# Mutating a minibinder against a DNA polymerase beta domain protein

Target, the DNA polymerase beta domain protein region from Desulforamulus: MDQLPVNITQALEAFCQELRLKLPDNIVEMRLFGSVAKGLAAPDSDIDVLIVLKNKNELAKEIILDTQVEINLKYNVFISIVLKSQNEFTYPIFRQSLFFRNLQEEGVRL

Starting minibinder, 74 residues: QQFNRRELYRMLKRFFRDILHRKKPAEFVEEEIEEFENEFNVDKLGPEEKRFYKRAKKQFRQFLEDELEEEEEQ

Modelled complex:
């Protein structure tokens, strides 16, 4: 985390702050994963973020999509979202996946 | 003549948000994408703008396909 470029850090802070404000009581967790979380980011790397919601309703999806776009434009980054409901995140088959294991080993809670 | 990335990104966002609201089956999304690309002459973009478009499209497409496939199972 402390080796990330400043614009990525600022973008993540703004993104998470905005979503917590607009989606009160619906966010279970947010995690950075992928090359940025591993410290392997190239200048054109996506910033991969997992968002787990209590309820994947249409308003929540719209807020996330809108916020993603505005933050990407403001900070000149590419935040990319994987969206899961709390139920999906707890499915045994998902928790046994390679994706979940990589998330546990390399993911950074936001 | 720089292409306005800001406008393209917002138009693409609006396009995918509209598809999400209409809840079309994932198999019809490709036709909607072709219509969007023809309407906005995506084939005429320069190389840099095409790379940006492909990156943004992939980003939105993955988000949309996961959500549309969930609705098809309903």
């Amino acid at each position: 985390m402390d080796q990330l470029p400043v614009n990525i850090t600022q973008a993540l802070e703004a993104f998470c702050q905005e979503l917590r404000l607009k989606l009160p009581d619906n966010i279970v967790e947010m995690r950075l994963f992928g090359s940025v979380a591993k410290g392997l980011a190239a200048p054109d790397s996506d910033i991969d973020v997992l968002i787990v919601l209590k309820n994947k309703n249409e308003l929540a999806k719209e807020i996330i999509l809108d916020t993603q776009v505005e933050i990407n434009l403001k900070y000149n980054v590419f935040i990319s979202i994987v969206l899961k409901s709390q139920n999906e995140f707890t499915y045994p088959i998902f928790r046994q996946s390679l994706f979940f294991r990589n998330l546990q080993e390399e993911g950074v809670r936001l | 003549q720089q292409f306005n990335r800001r406008e393209l990104y917002r138009m693409l966002k609006r396009f995918f948000r509209d598809i999400l609201h209409r809840k079309k089956p994932a198999e019809f999304v490709e036709e909607e994408i072709e219509e969007f690309e023809n309407e906005f002459n995506v084939d005429k973009l320069g190389p840099e703008e095409k790379r940006f478009y492909k990156r943004a499209k992939k980003q939105f497409r993955q988000f949309l396909e996961d959500e549309l496939e969930e609705e098809e199972e309903q």

The site centred on a target helix carrying hydrophobic L65, V69 and L73 beside acidic E62, D66 and E70. Next to it lay a strand running from I79 to L83, and loops bearing D44, D46 and F78. The binder faced this surface with its helices 1 and 3.

All structures and effects on binding here were computed from a model's assessment of the interface, and none was measured. Each step mutated the best binder so far, called the reference, and was compared with it.

## 1. K23R and E67W

Binder K23, in a loop, grazed target E58, while E67 on helix 3 formed salt bridges with target K56 and K61. Predicted affinity was essentially unchanged, and the starting design remained the reference. R23 stayed marginal, and W67 lay against target E58 and K61. Its packing may have offset the lost charge pairing.

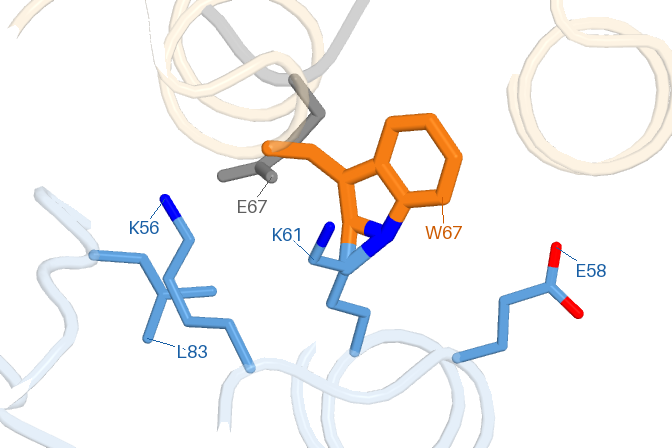
E67W near target K56, E58 and K61, with the old side chain gray, the new one orange and target residues blue. Each close-up shows one of several predicted models, with close polar atoms joined by dashes; the text goes by what most predictions agree on, which may be fewer bonds.

## 2. A56L, F63S and E71D

On helix 3, A56 brushed target F78, F63 rested on target K61 and L83, and E71 sat near the like-charged target E58. The variant was far less likely to bind, by the model, and was dropped. It could not be placed reliably on the target. Losing the F63 ring is a plausible cause, though the other mutations may have contributed.

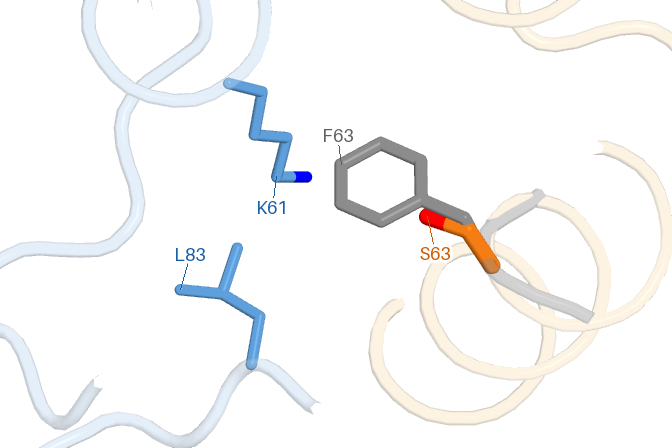
F63S with target K61 and L83, the variant overlaid on the reference pose.

## 3. R55K and E67S

R55 on helix 3 hydrogen-bonded to the target's D44 backbone, paired with its D46 and leaned on its F78. Binder E67 bridged to target K56 and K61. Predicted affinity increased, and the variant became the reference.

K55 kept those partners, and S67 made a backbone hydrogen bond with target K61. Nearby, binder F63 reached target I64, and binder D66 gained hydrogen bonds to target K56 and L83. Helix 3 may have seated better, though neither mutation can be credited alone.

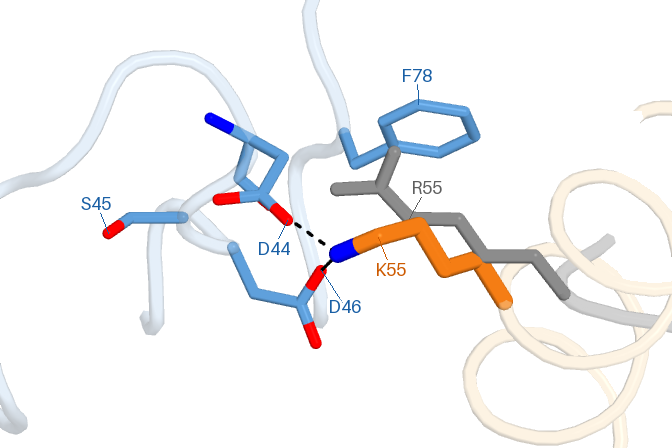
R55K with target D44, D46 and F78.

## 4. Q59Y, F63Y and E72T

On helix 3, Q59 touched target F78, I79 and S80, F63 nestled among target K61, I64, L65, I81 and L83, and E72 skimmed target Y91. The predicted effect was neutral, so the reference stood. In a shifted pose, Y59 hydrogen-bonded to target D46, Y63 met target K61, E62 and L65, and T72 had no lasting partner. Position 63 apparently tolerated another aromatic ring.

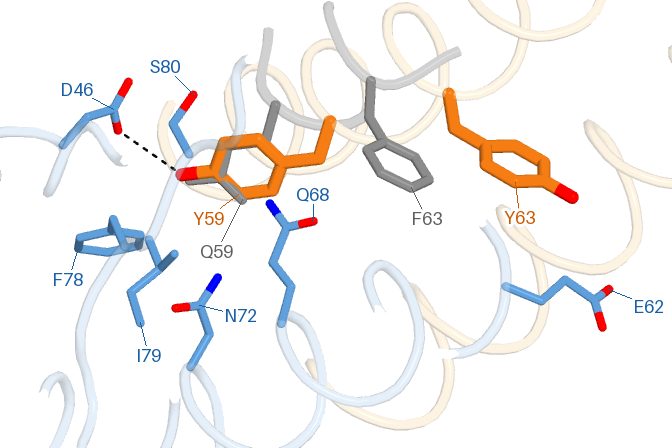
Q59Y and F63Y with target D46, E62, Q68, I79 and S80.

## 5. E70R

Binder E70, late in helix 3, made only glancing contact with target E88. Reversing its charge was expected neither to help nor to hurt, and was not kept. R70 lay against target K56, perhaps too peripheral a contact to matter.

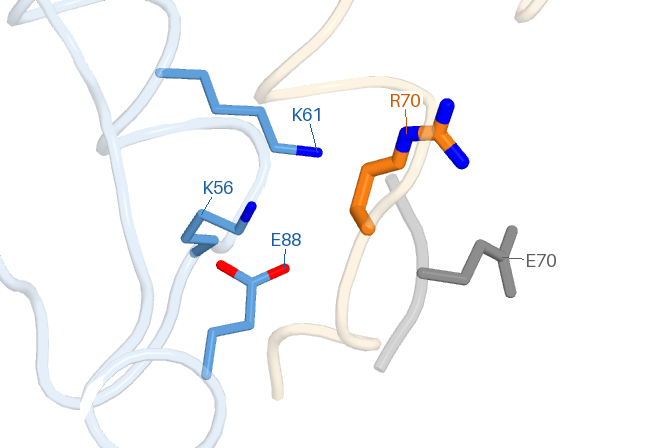
Binder E70R with target K56, K61 and E88.

## 6. F60R

F60 on helix 3 covered target L65 and V69. The predicted effect was positive, and R60 entered the reference. The arginine still touched target L65 and added salt bridges to target E62 and D66 as the pose shifted. It probably suited this boundary because its aliphatic stem could lie on a hydrophobic surface while its charged tip reached the acids.

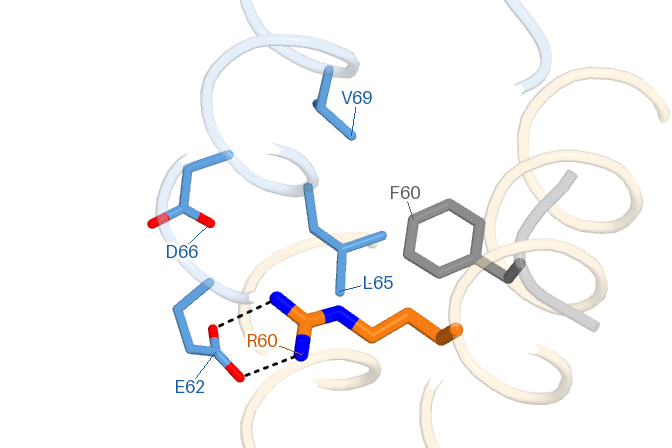
F60R with target E62, L65, D66 and V69.

## 7. Q2M, R5A and K13E

Q2, in the binder's opening loop, and R5 on helix 1 both touched target L73. K13, further along that helix, paired with target D66. Predicted affinity decreased, and the mutations were discarded. M2 lost its hold, A5 scarcely reached target L73, and E13 faced target E62 and D66. Charge repulsion and thinner packing could each have played a part.

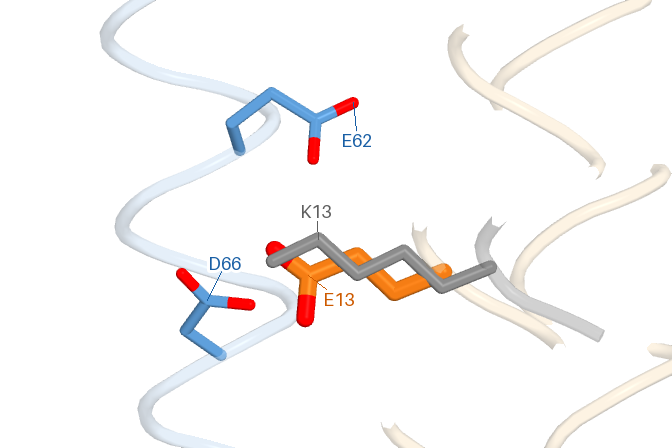
K13E with target E62 and D66.

## 8. E48R

E48 on helix 3 had no consistent partner on the target. The model found the variant about as likely to bind as the reference, which was retained. R48 hydrogen-bonded to target N76, but other contacts both formed and broke, possibly cancelling out.

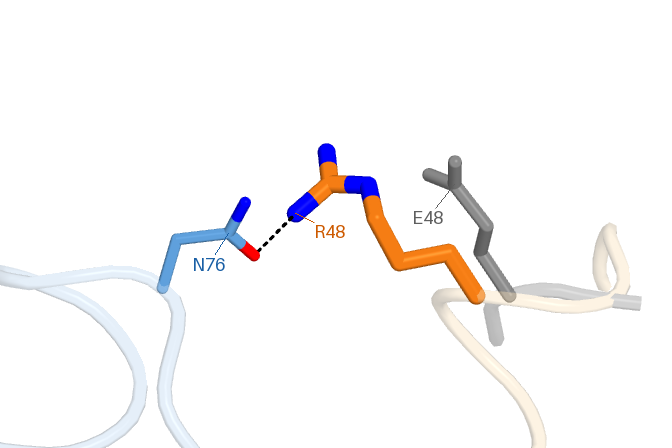
E48R with target N76.

## 9. R51L

R51 on helix 3 hydrogen-bonded to the backbone of target D44 and lay against target F78. The mutation was expected to hurt, and the reference kept its arginine. L51 held only target F78, and binder Y9 and K13 lost their polar links to target D66. These losses may explain the result in this background.

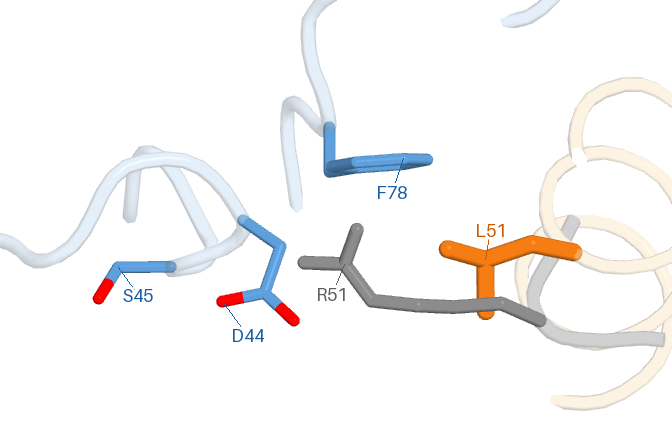
R51L with target D44, S45 and F78.

## 10. K13Y, R17E and D66E

On helix 1, K13 paired with target D66 and R17 touched target E62. The binder's own D66, on helix 3, bridged to target K56 and K61. Predicted affinity decreased sharply, and nothing was carried forward. No dependable bound structure emerged. Removing positive charges opposite the acidic target helix, and adding a negative one, probably undermined the charge match.

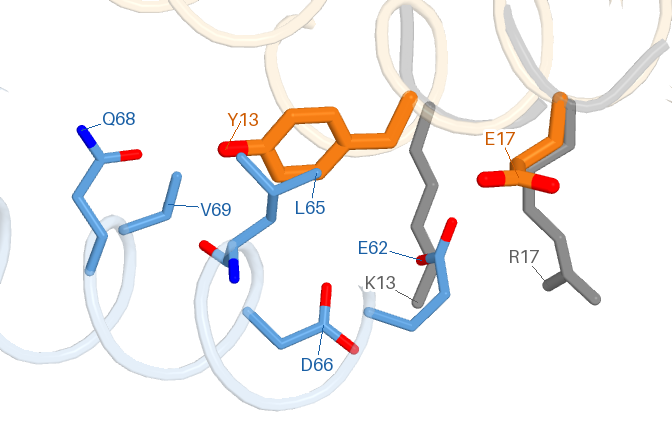
K13Y and R17E with target E62, L65, D66 and V69, the variant superposed on the reference pose.

## 11. K13A, F63A and S67N

Binder K13 paired with target D66, binder F63 filled the patch around target L65, I81 and L83, and binder S67 hydrogen-bonded to target E58 and K61. The predicted effect was strongly negative, leaving the reference in place. The model settled on no clear arrangement. Alanine can supply neither a salt bridge nor a ring's broad surface, so either truncation could have been costly, and S67N cannot be excluded.

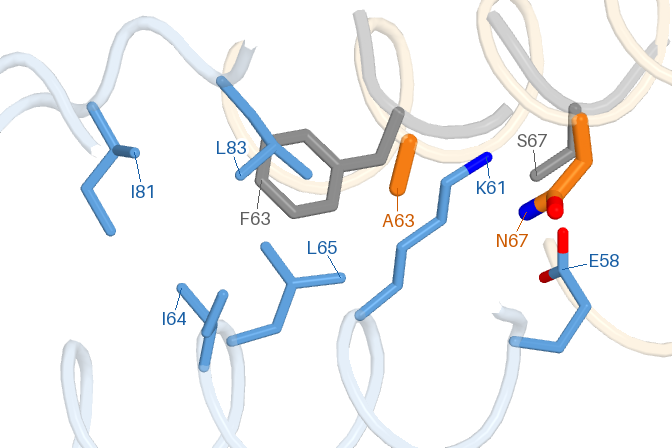
F63A and S67N with target E58, K61, L65, I81 and L83, the variant placed on the reference pose.

## 12. Y9L, L20V and R51L

On helix 1, Y9 hydrogen-bonded to target D66 and touched target V69, while L20 just reached target E58. Binder R51 held target D44 and F78. By the model, the variant was more likely to bind, and it became the reference.

The pose shifted. L9 settled on target V69, E70 and L73, V20 met target E58 and K61, and L51 kept target F78. Binder L8 also reached target L73. Since R51L alone had been unfavorable, one or both helix 1 mutations presumably made the difference, perhaps through a closer fit to the target helix.

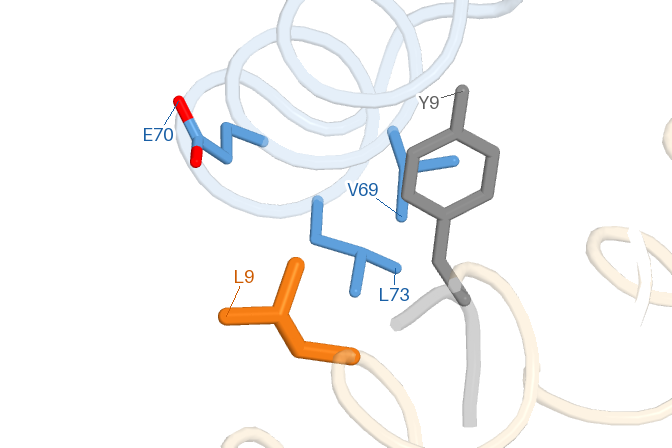
Y9L with target V69, E70 and L73, the old binder overlaid on the new pose.

## 13. E48R and F52M

On helix 3, E48 grazed target N76, and F52 sat among target N72, L73 and F78. Predicted affinity decreased, so the pair was set aside. R48 gained a salt bridge to target D44 and hydrogen bonds to target N76, while M52 exchanged target N72 for N76. Flexible methionine may have filled the space less well than a flat ring.

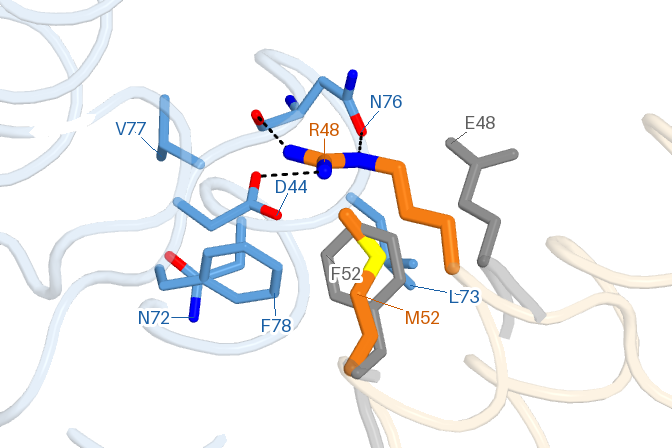
F52M and E48R with target D44, N72, L73, N76 and F78.

## 14. L51W and E73Y

Binder L51 rested on target F78, and E73, at the end of helix 3, lay near the like-charged target E88. Predicted affinity held level, and the reference was unchanged. W51 hydrogen-bonded to target D44 and spread over target V77 and F78, while Y73 made no stable contact. Binder F52 lost target F78, so the tryptophan may simply have traded one contact for another.

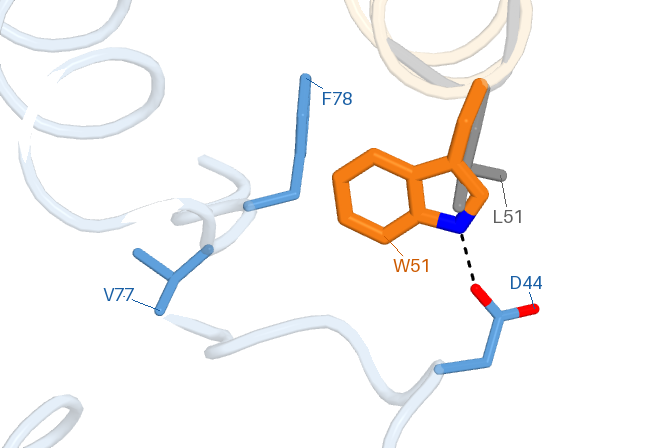
L51W with target D44, V77 and F78.

## 15. K13Y and Q62M

Binder K13 now lay across target D66 and V69 and formed a salt bridge with target E70. Q62 on helix 3 brushed target I81 and V82. The pair was expected to hurt badly and was not adopted. Y13 turned to target L65 and the backbone of target E62, M62 stayed marginal, and binder L8 and L9 lost some packing. Replacing the lysine likely unsettled helix 1, though that mutation was not tested alone.

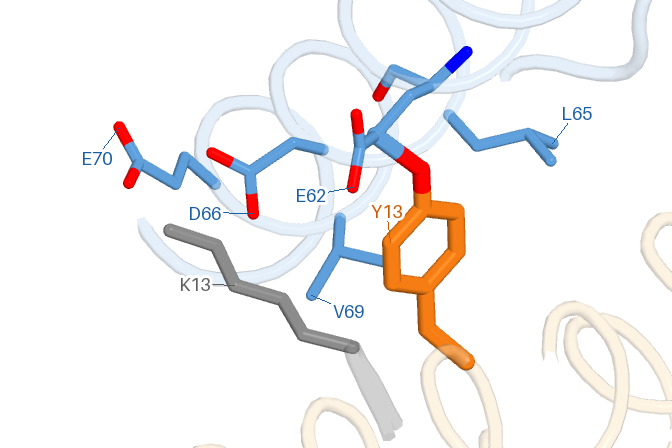
K13Y with target E62, L65, D66, V69 and E70.

## 16. R5I and F16Y

On helix 1, R5 hydrogen-bonded to the target's N76 and L73 backbone, and F16 covered target L65 and V69. There was little predicted effect, and the reference stayed. I5 leaned on target L73, while Y16 had no persistent contact. A restored salt bridge between binder K13 and target D66 may have helped compensate.

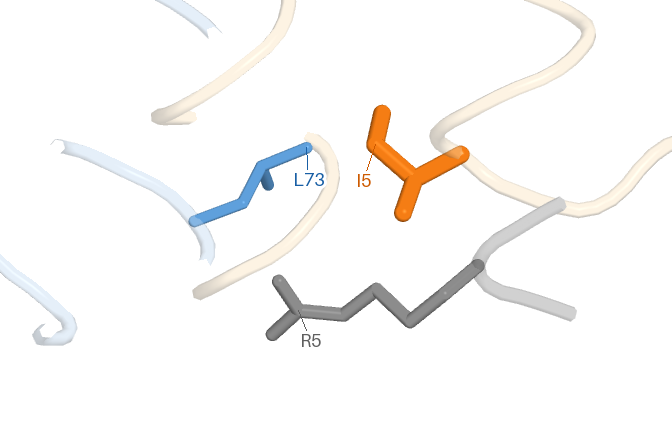
R5I with target L73, the old binder superposed on the new pose.

## 17. E48R

Binder E48 lay at the fringe of target N76. Predicted affinity stayed about the same, and the glutamate was kept. R48 engaged target D44, N76 and F78, but binder R5 lost its hydrogen bonds. With E48R neutral in this same background, the decrease in step 13 pointed to F52M.

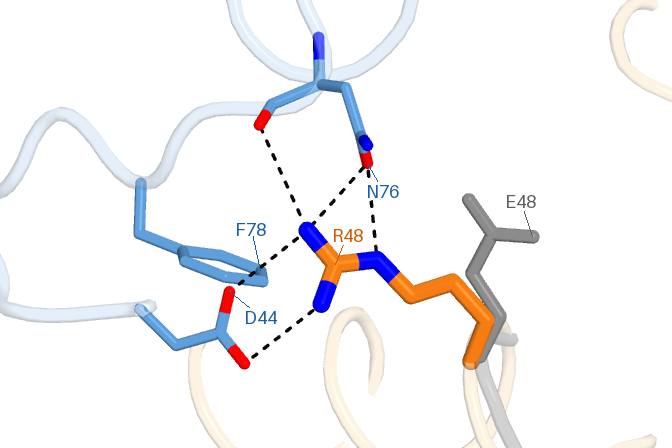
E48R with target D44, N76 and F78.

## 18. R14M

R14 on helix 1 made no regular contact with the target. The model judged the variant much less likely to bind, and it was rejected. M14 had no partner either, although contacts along helix 1 rearranged. The contacts do not explain so large a drop; an effect on overall charge or on the binder's fold is possible.

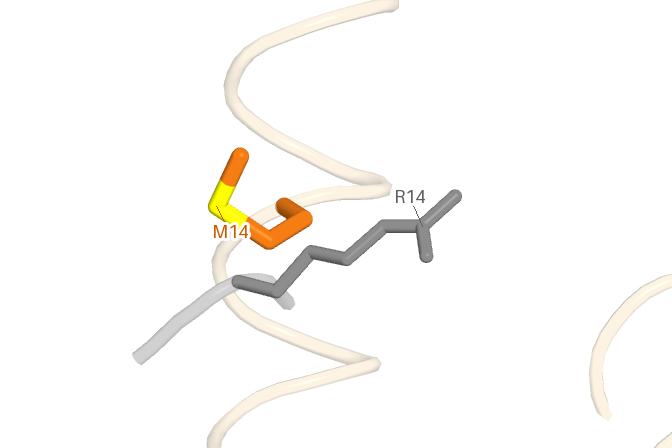
R14M, with no target residue near enough to draw.

## 19. M11D and F52M

M11 on helix 1 had no sustained target contact, while binder F52 touched target N72, L73 and F78. The predicted effect was large and negative, so the reference held. D11 found no target partner, and M52 retained only target L73. Beyond the lost ring, aspartate, a poor helix former, may have disturbed helix 1.

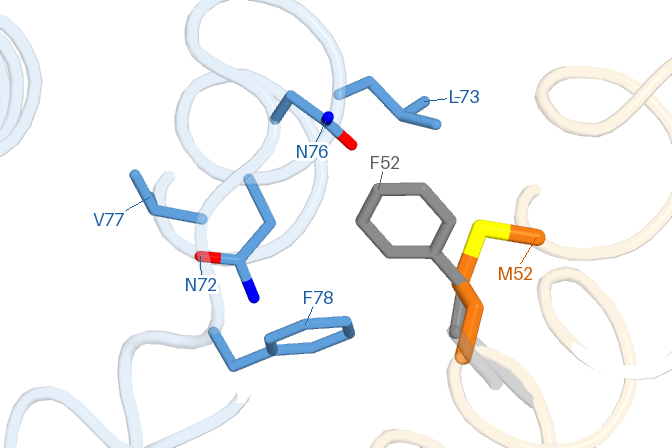
F52M with target N72, L73, N76 and F78.

## The resulting design

The best design came from step 12 and carried Y9L, L20V, R51L, R55K, F60R and E67S. By the model, it was far more likely to bind than the start, and its interface was predicted with confidence.

Final sequence: QQFNRRELLRMLKRFFRDIVHRKKPAEFVEEEIEEFENEFNVDKLGPEEKLFYKKAKKQRRQFLEDSLEEEEEQ

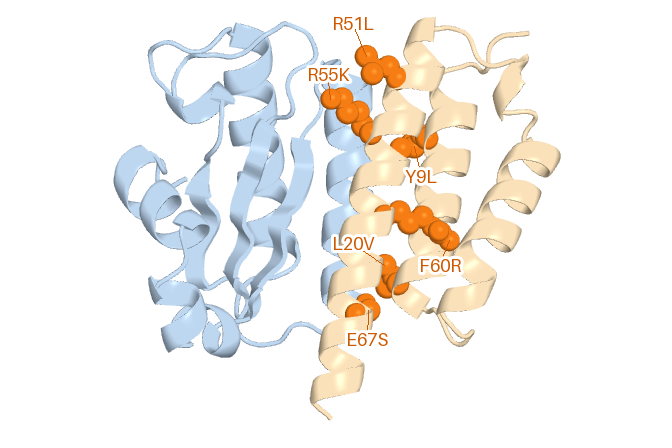
The final complex, with the target pale blue, the binder pale orange and side chains that differ from the start as orange spheres.

## What this target wants from a binder

On helix 1, the predictions favored hydrophobic side chains flanked by positive charge. Binder L8, L9, L12 and F16 covered the target's L65, V69 and L73 ridge, while binder K13 and R17 paired with the acidic row of target E62, D66 and E70. Smaller aliphatic residues at binder positions 9 and 20 were favored when introduced together with L51.

On helix 3, they favored aromatic rings at position 52, against target L73 and F78, and at position 63, against target L65, I81 and L83. Binder K55 and K58 matched target D46, and binder Q59 hydrogen-bonded to the target's Q68 and I81 backbone. Lysine at 55 and serine at 67 were favored as a pair. Arginine at 60 raised predicted affinity on its own, although its salt bridges were not among the final contacts.

The predictions argued against small residues at binder position 63, methionine at 52 and loss of the lysine at 13, though all were tried alongside other mutations. They also advised care at binder R14, and possibly M11, despite the lack of direct contact. Extra contacts from R48, W51 or R70 at the binder's edges brought no predicted gain, so the priority was to preserve the central hydrophobic packing and the positive charges facing the target's acids.